# A nanobody against the Carsonella ATP synthase epsilon subunit

The nanobody covered a surface of β-strands, an adjoining loop and the C-terminus on the F0F1-type ATP synthase epsilon subunit of Candidatus Carsonella. Hydrophobic side chains lay there among charged and polar ones.

Target sequence: MNVFIISEYNEVFYSDINLVRLFFNKNSFSVMNNHVPTIGRISVISFKKKDKIYLYCLKNAHFIQKKNFLNIICDNYELL

Starting nanobody: QVQLVESGGGSVQPGGSLRLSCVVSGYGFINLRAGWFRQVPGKGLEWVSGINAGSGRTYYADSVKGRFTISQDNAKNTVYLQMNSLKPEDTAMYYCAALMEGYDGSDFNLYWGKGTQVTVSS

Predicted complex (target, then binder):
Amino acid sequence: MNVFIISEYNEVFYSDINLVRLFFNKNSFSVMNNHVPTIGRISVISFKKKDKIYLYCLKNAHFIQKKNFLNIICDNYELL
Amino acid sequence: QVQLVESGGGSVQPGGSLRLSCVVSGYGFINLRAGWFRQVPGKGLEWVSGINAGSGRTYYADSVKGRFTISQDNAKNTVYLQMNSLKPEDTAMYYCAALMEGYDGSDFNLYWGKGTQVTVSS
């Protein structure tokens, strides 16, 4: 799946991601390819690529998941 | 099992200070990435501050820069949030969270504490 994180000034893109963990209100949600299309609010995402684990903290973020794309629109983000 | 236990919350007047602690126990402390989040009833979870033990870098939301300081004590597996110049809008339940990576090929996950209440009012 493809992960796209967009803010007003910056953007990042990751391809070939198998699993993304999404967190809002301490509840977690995992998405994979062919997941039912979903839209929601989000505060944190985490995923693995090439044995590196990415942790993004997001401000005022929403995600749109459709097919093999996960698009995240936010005010700002930090990679920890 | 992995456990995160927050402490140090309480009530203070505007301009006051509090120090939150988060004790992290369990396995997988190598490359600890941890942070503080807060929530006001009826609103979403807001990221406050983060620390990457591996790089030594610290991170802050704009609303707390210059007032809050995140730190850690490696010997005690504890993450701290020093909160100075507190404002009524800082009133929230504060949660500690940490990213844990499995040693045995298990998946990664973000673990959360139960929270500690901070109240800033006259």
């Amino acid at each position: 799946m493809n992960v796209f994180i967009i803010s007003e000034y910056n953007e990042v893109f990751y391809s070939d991601i198998n699993l993304v963990r999404l967190f809002f209100n301490k509840n977690s949600f995992s998405v994979m390819n062919n997941h039912v299309p979903t839209i929601g609010r989000i505060s944190v995402i985490s995923f693995k690529k090439k044995d590196k684990i990415y942790l993004y903290c997001l401000k005022n973020a929403h995600f749109i998941q459709k097919k093999n794309f996960l698009n995240i629109i936010c005010d700002n983000y930090e990679l920890l | 099992q992995v456990q995160l236990v927050e402490s140090g919350g309480g009530s203070v007047q505007p301009g006051g200070s509090l120090r939150l602690s988060c004790v992290v126990s369990g396995y997988g402390f190598i490359n600890l990435r941890a942070g503080w989040f807060r929530q006001v009833p009826g609103k979403g979870l807001e990221w406050v501050s983060g620390i990457n033990a591996g790089s030594g870098r610290t991170y802050y939301a704009d609303s707390v820069k210059g007032r809050f300081t995140i730190s850690q004590d490696n010997a005690k597996n504890t993450v701290y949030l020093q909160m100075n110049s507190l404002k009524p809008e800082d009133t929230a339940m504060y949660y500690c969270a940490a990213l844990m990576e499995g040693y045995d090929g298990s998946d990664f996950n973000l673990y959360w504490g139960k929270g500690t209440q901070v109240t800033v009012s006259s």

All structures and binding effects were computed, and none was measured. Numbering is sequential along each chain and follows no antibody scheme. Each candidate was made from and compared with the baseline, the best design up to that point.

## The CDRs over the strands and C-terminus

R33Y replaced an arginine in CDR1 that lay against target Leu55 and Leu80 and hydrogen-bonded to the target backbone at Ile53 and Leu80. Predicted binding was reduced. The nanobody could not be placed reliably, so its new contacts were unknown; a rigid aromatic ring may have fitted poorly beside the leucines.

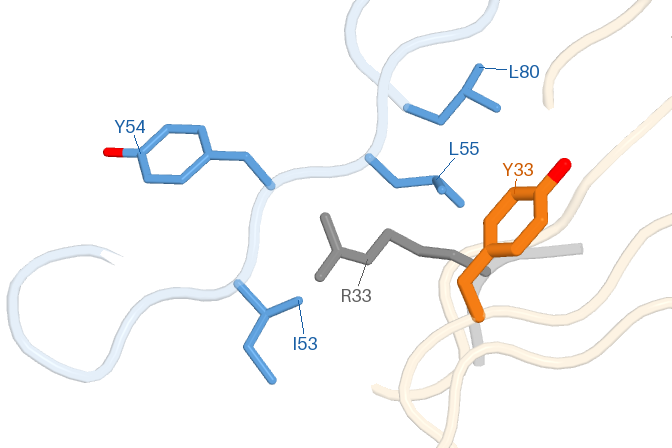
R33Y is shown with the old side chain in gray, the new one in orange, and target Ile53, Tyr54, Leu55 and Leu80 in blue. Here and below, any dashes link polar atoms that lie close in one sampled model; only those that persist from model to model count as bonds in the text.

F108Y/L110N changed CDR3. Phe108 touched target Arg21, Ser46, Phe47, Lys48 and Ile53, with a backbone hydrogen bond to Arg21, while binder Leu110 met target Phe23 and Val44. Predicted affinity was much lower, and no dependable binding geometry emerged. Both mutations put polar groups into nonpolar side chains, which probably made burial costly, but their effects could not be separated.

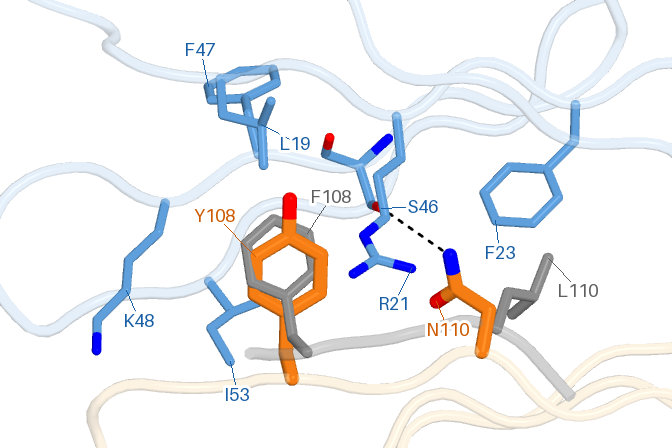
F108Y/L110N is shown with target Leu19, Arg21, Phe23, Ser46, Phe47, Lys48 and Ile53.

E101R/D107P removed two CDR3 acids: Glu101, which rested on target Ile53, and Asp107, which grazed target Arg21. This candidate was predicted to bind far more weakly. Its placement was uncertain, but a more positive loop could have been repelled by target Arg21 and Lys48, and proline could have distorted the backbone.

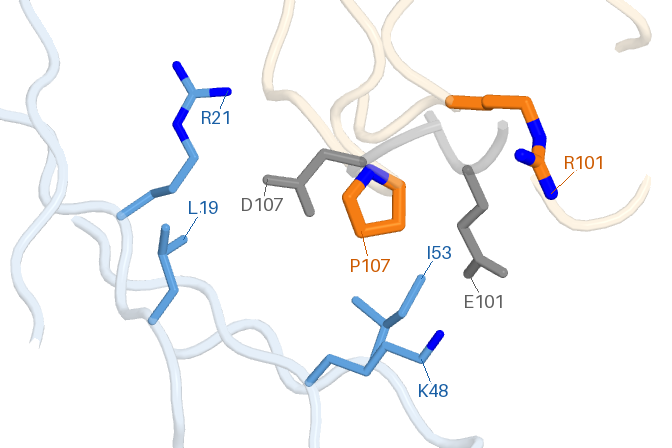
E101R/D107P is shown with target Leu19, Arg21, Lys48 and Ile53.

N52M replaced a CDR2 asparagine that hydrogen-bonded to the backbone of target Leu80. Predicted binding was essentially unchanged, and the baseline stayed. Met52 made no lasting contact, and binder Leu45, Tyr59 and Leu99 each lost an interaction. In possible compensation, binder Phe37 and Trp47 reached target Leu80, and binder Glu101 formed a salt bridge with target Lys48.

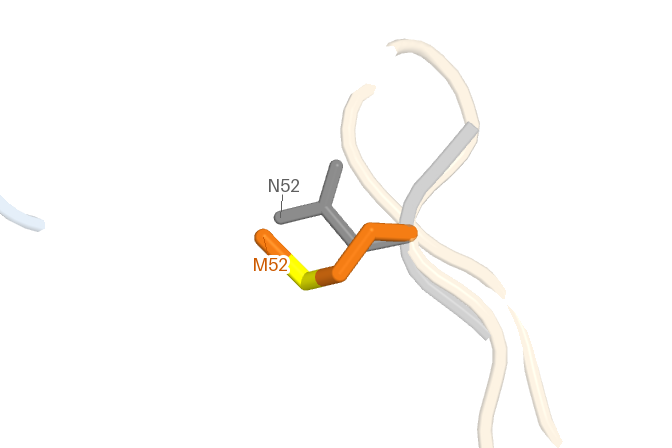
N52M is shown with the old binder overlaid on the new pose and no target residue near enough to draw.

R33I put a branched hydrocarbon in place of the arginine that contacted target Ile53, Leu55 and Leu80. Predicted binding was improved, and this candidate became the baseline. Ile33 gave up the hydrogen bonds but still touched both leucines, while binder Leu32, Phe37 and Trp47 gained contacts with target Ile53, Cys57 and Leu80, respectively. Isoleucine probably suited this hydrophobic patch better than the larger arginine or tyrosine, letting its neighbors settle closer.

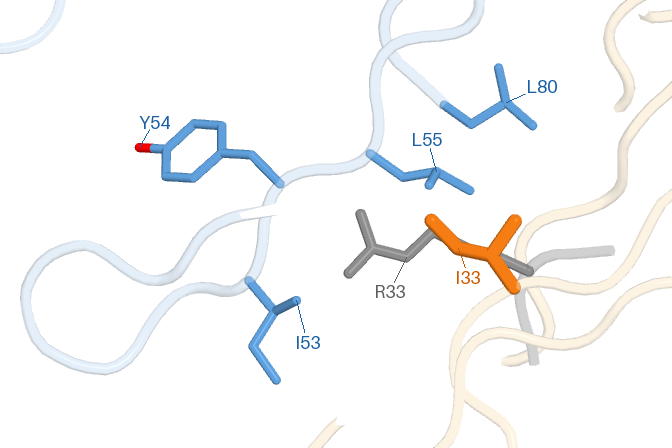
R33I is shown with target Ile53, Tyr54, Leu55 and Leu80.

N52L/Y59I altered CDR2, where Asn52 now only brushed target Leu80 and Tyr59 lay across target Glu78 and Leu80. The pair was predicted to destabilize the complex greatly, and its contacts could not be established. Since position 52 had tolerated methionine, losing the broad tyrosine ring was the likelier cause, although Y59I was never tried alone.

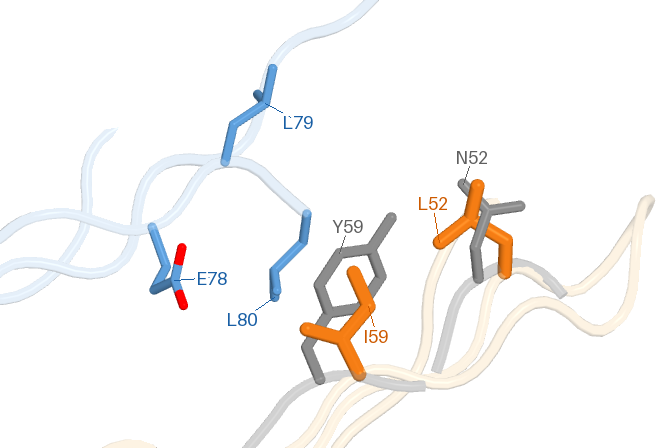
N52L/Y59I is shown with target Glu78, Leu79 and Leu80.

## CDR3 and CDR1 around target Ile53 and Leu55

L99Q introduced an amide where the CDR3 leucine touched target Ile53 and Leu55. Predicted affinity was far lower. No trustworthy pose resulted; glutamine was presumably a poor partner for hydrocarbon side chains that could not satisfy its hydrogen bonds.

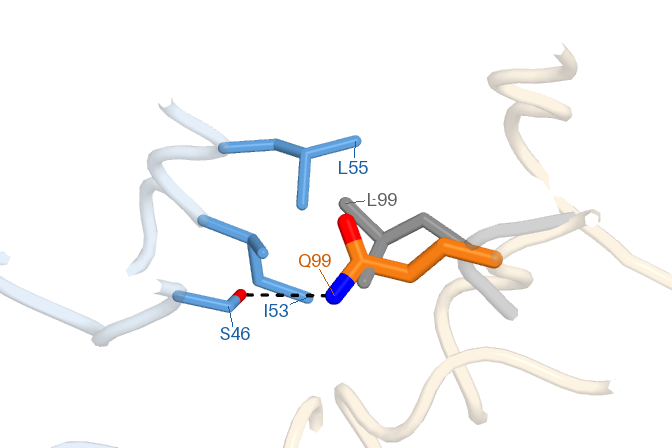
L99Q is shown with target Ser46, Ile53 and Leu55.

N31L changed a CDR1 asparagine that had no persistent contact with the target. The candidate was predicted to bind more tightly, so N31L joined R33I in the baseline. Leu31 made no persistent contact either, which left the gain unexplained.

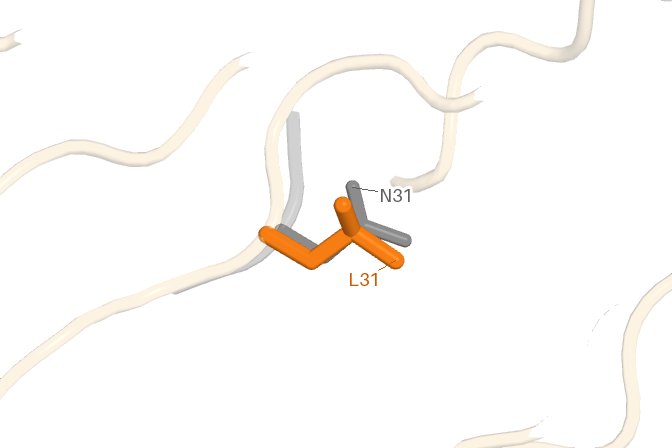
N31L is shown with no target residue close enough to draw.

E101P replaced the CDR3 glutamate, which in this baseline formed a salt bridge with target Lys48 and touched target Ile53. Predicted binding was sharply reduced. Pro101 kept neither contact, and binder Asp107 switched its salt bridge from target Arg21 to Lys48. Binder Gly105 lost its backbone hydrogen bond to that lysine, and binder Leu32 left target Ile53. These shifts suggested that proline rearranged the loop as well as removing a useful charge.

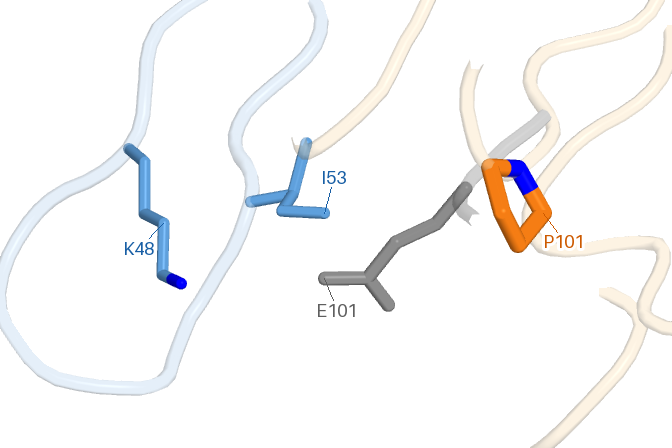
E101P is shown with target Lys48 and Ile53.

L99I moved the side-chain branch of a leucine that by then contacted only target Ile53. The nanobody was predicted to bind much more weakly and could not be positioned with confidence. Hydrophobicity was preserved, so shape seemed to matter here too.

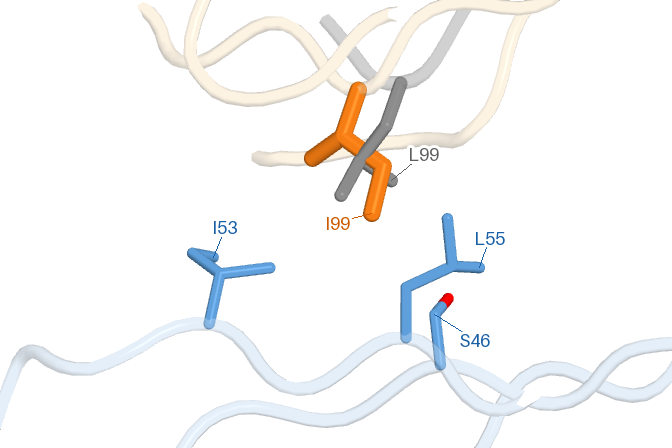
L99I is shown with target Ser46, Ile53 and Leu55.

L110F enlarged the CDR3 leucine lying against target Phe23 and Val44. The mutation was predicted to destabilize the complex severely. The new contacts were unresolved, but the space may have been too tight for a phenyl ring.

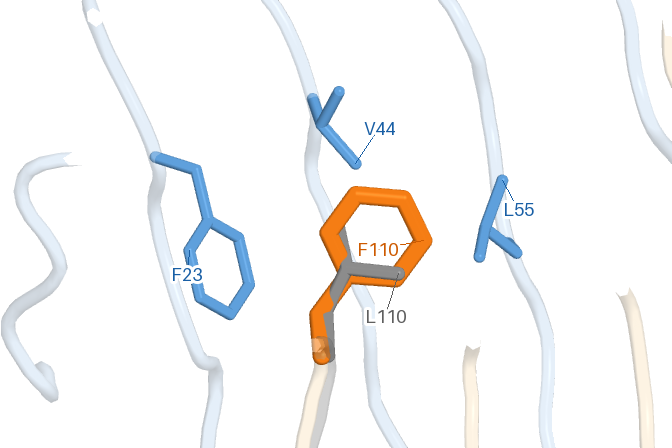
L110F is shown with target Phe23, Val44 and Leu55.

L99I/F108W changed both the leucine on target Ile53 and the phenylalanine among target Leu19, Arg21, Ser46, Phe47, Lys48 and Ile53. Predicted affinity was lower. Ile99 touched target Ile53 and Leu55, Trp108 kept all the old contacts except target Leu19, and binder Leu32 lost target Ile53. The drop was smaller than with L99I alone, suggesting that tryptophan partly compensated, though its effect alongside Leu99 was untested.

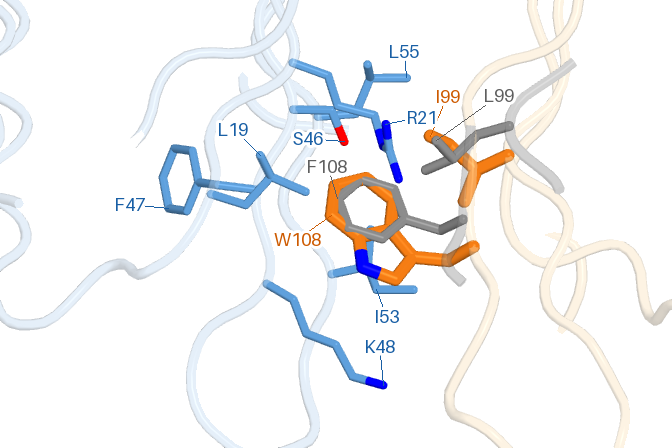
L99I/F108W is shown with target Leu19, Arg21, Ser46, Phe47, Lys48, Ile53 and Leu55.

I33V/N109T shortened the CDR1 isoleucine on target Leu55 and Leu80 and replaced a CDR3 asparagine touching target Arg21. Predicted binding was reduced. Thr109 still met the arginine, whereas Val33 reached only target Leu80. Losing the Leu55 contact was a plausible cause, but neither mutation was isolated.

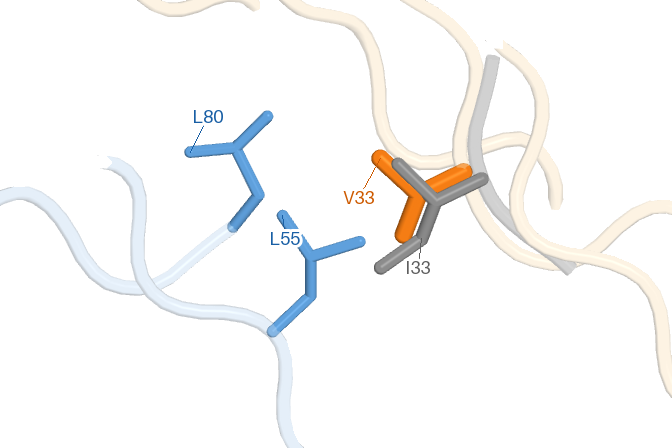
I33V is shown with target Leu55 and Leu80.

I33S exchanged the same isoleucine, between target Leu55 and Leu80, for a small polar residue. This candidate was predicted to bind more weakly. Ser33 only skimmed the leucines, and a new contact between binder Trp112 and target Val44 apparently did not make up for the missing hydrophobic bulk.

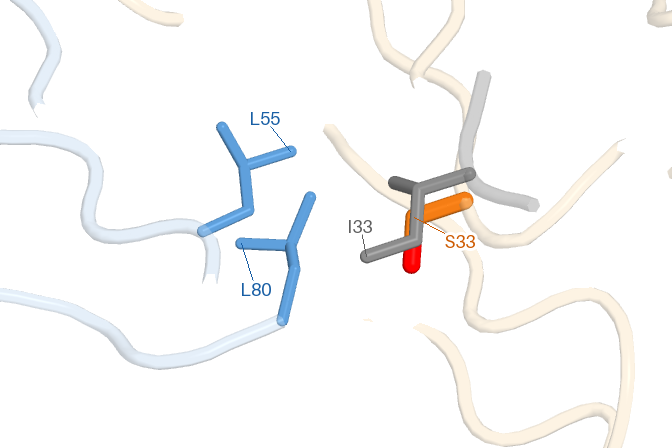
I33S is shown with target Leu55 and Leu80.

L99D placed a negative charge where the leucine met target Ile53. Predicted binding was greatly reduced, with no reliable arrangement of the complex. Burying a carboxylate was probably costly; together with glutamine and isoleucine, this pointed to a need for both the nonpolar character and the shape of leucine.

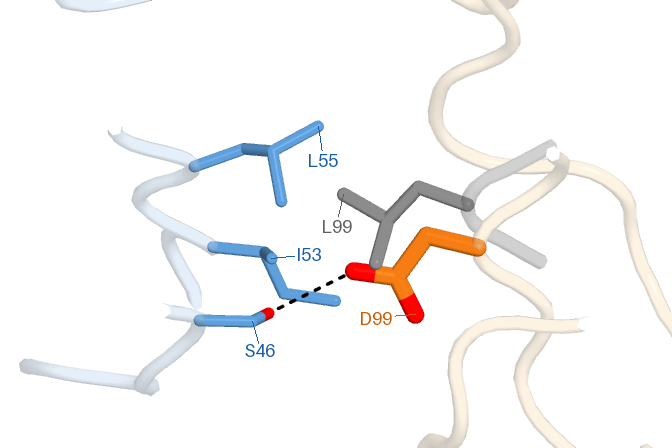
L99D is shown with target Ser46, Ile53 and Leu55.

## Loop positions at the edge of the interface

L32K/Y103S replaced a CDR1 leucine touching target Ile53 and a CDR3 tyrosine with no regular target partner. Predicted affinity was higher, and both mutations entered the baseline. Neither Lys32 nor Ser103 consistently touched the target, so the contacts did not explain the gain or show which mutation supplied it.

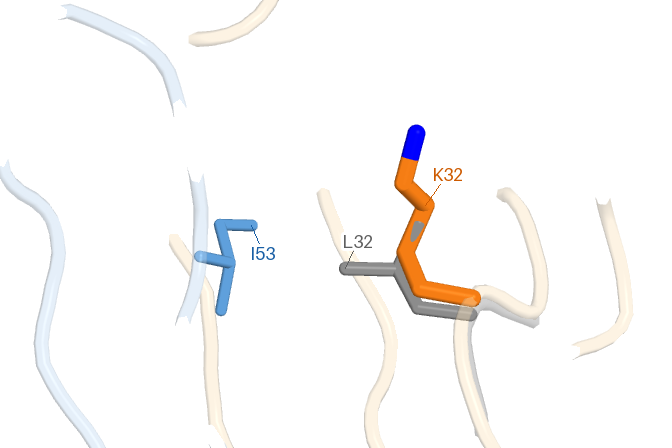
L32K is shown with target Ile53.

F29Y added a hydroxyl to a CDR1 phenylalanine that made no sustained target contact. Predicted binding was about the same, and the mutation was not kept. Tyr29 also stayed off the target, which probably left the hydroxyl little to influence.

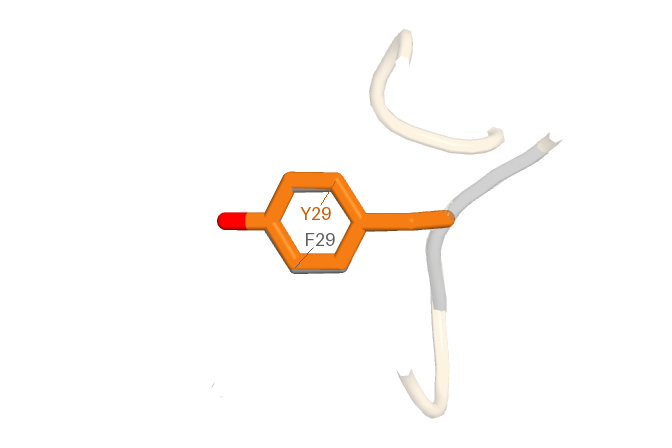
F29Y is shown with no target residue near enough to draw.

## The interface as a whole

The best design carried N31L/L32K/R33I/Y103S. It was predicted to bind far more tightly than the starting nanobody, and its interface was modelled with moderate confidence.

Final nanobody: QVQLVESGGGSVQPGGSLRLSCVVSGYGFILKIAGWFRQVPGKGLEWVSGINAGSGRTYYADSVKGRFTISQDNAKNTVYLQMNSLKPEDTAMYYCAALMEGSDGSDFNLYWGKGTQVTVSS

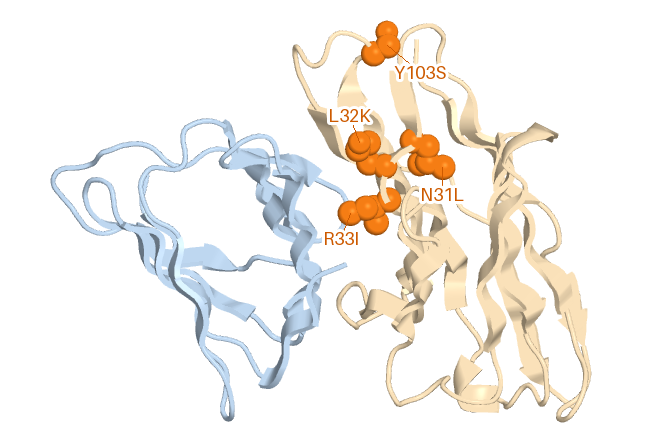
The whole final complex is shown with the target in pale blue, the binder in pale orange and the side chains that differ from the start as orange spheres.

The predictions favored closely fitted hydrophobic side chains on the binder: Ile33 against target Leu55 and Leu80, Leu99 against target Ile53, and Leu110 against target Phe23 and Val44. Aromatic contacts came from binder Phe108, among target Leu19, Arg21, Ser46 through Lys48 and Ile53, and probably depended also on binder Tyr59, over target Glu78 and Leu80. Framework residues Phe37, Leu45, Trp47, Tyr95 and Trp112 extended the interface but were never varied.

Beside this hydrophobic center, the predictions favored keeping CDR3 acidic, with Glu101 paired to target Lys48 and Asp107 to target Arg21. They also favored binder Leu31 and the Lys32/Ser103 pair, for reasons the contacts did not reveal.

On the same computed evidence, the binder changes to avoid were arginine, tyrosine or serine at position 33, polar or β-branched residues at 99, proline at 101 and phenylalanine at 110. Paired mutations that stripped the acids from CDR3 or made positions 108 and 110 more polar were also strongly disfavored.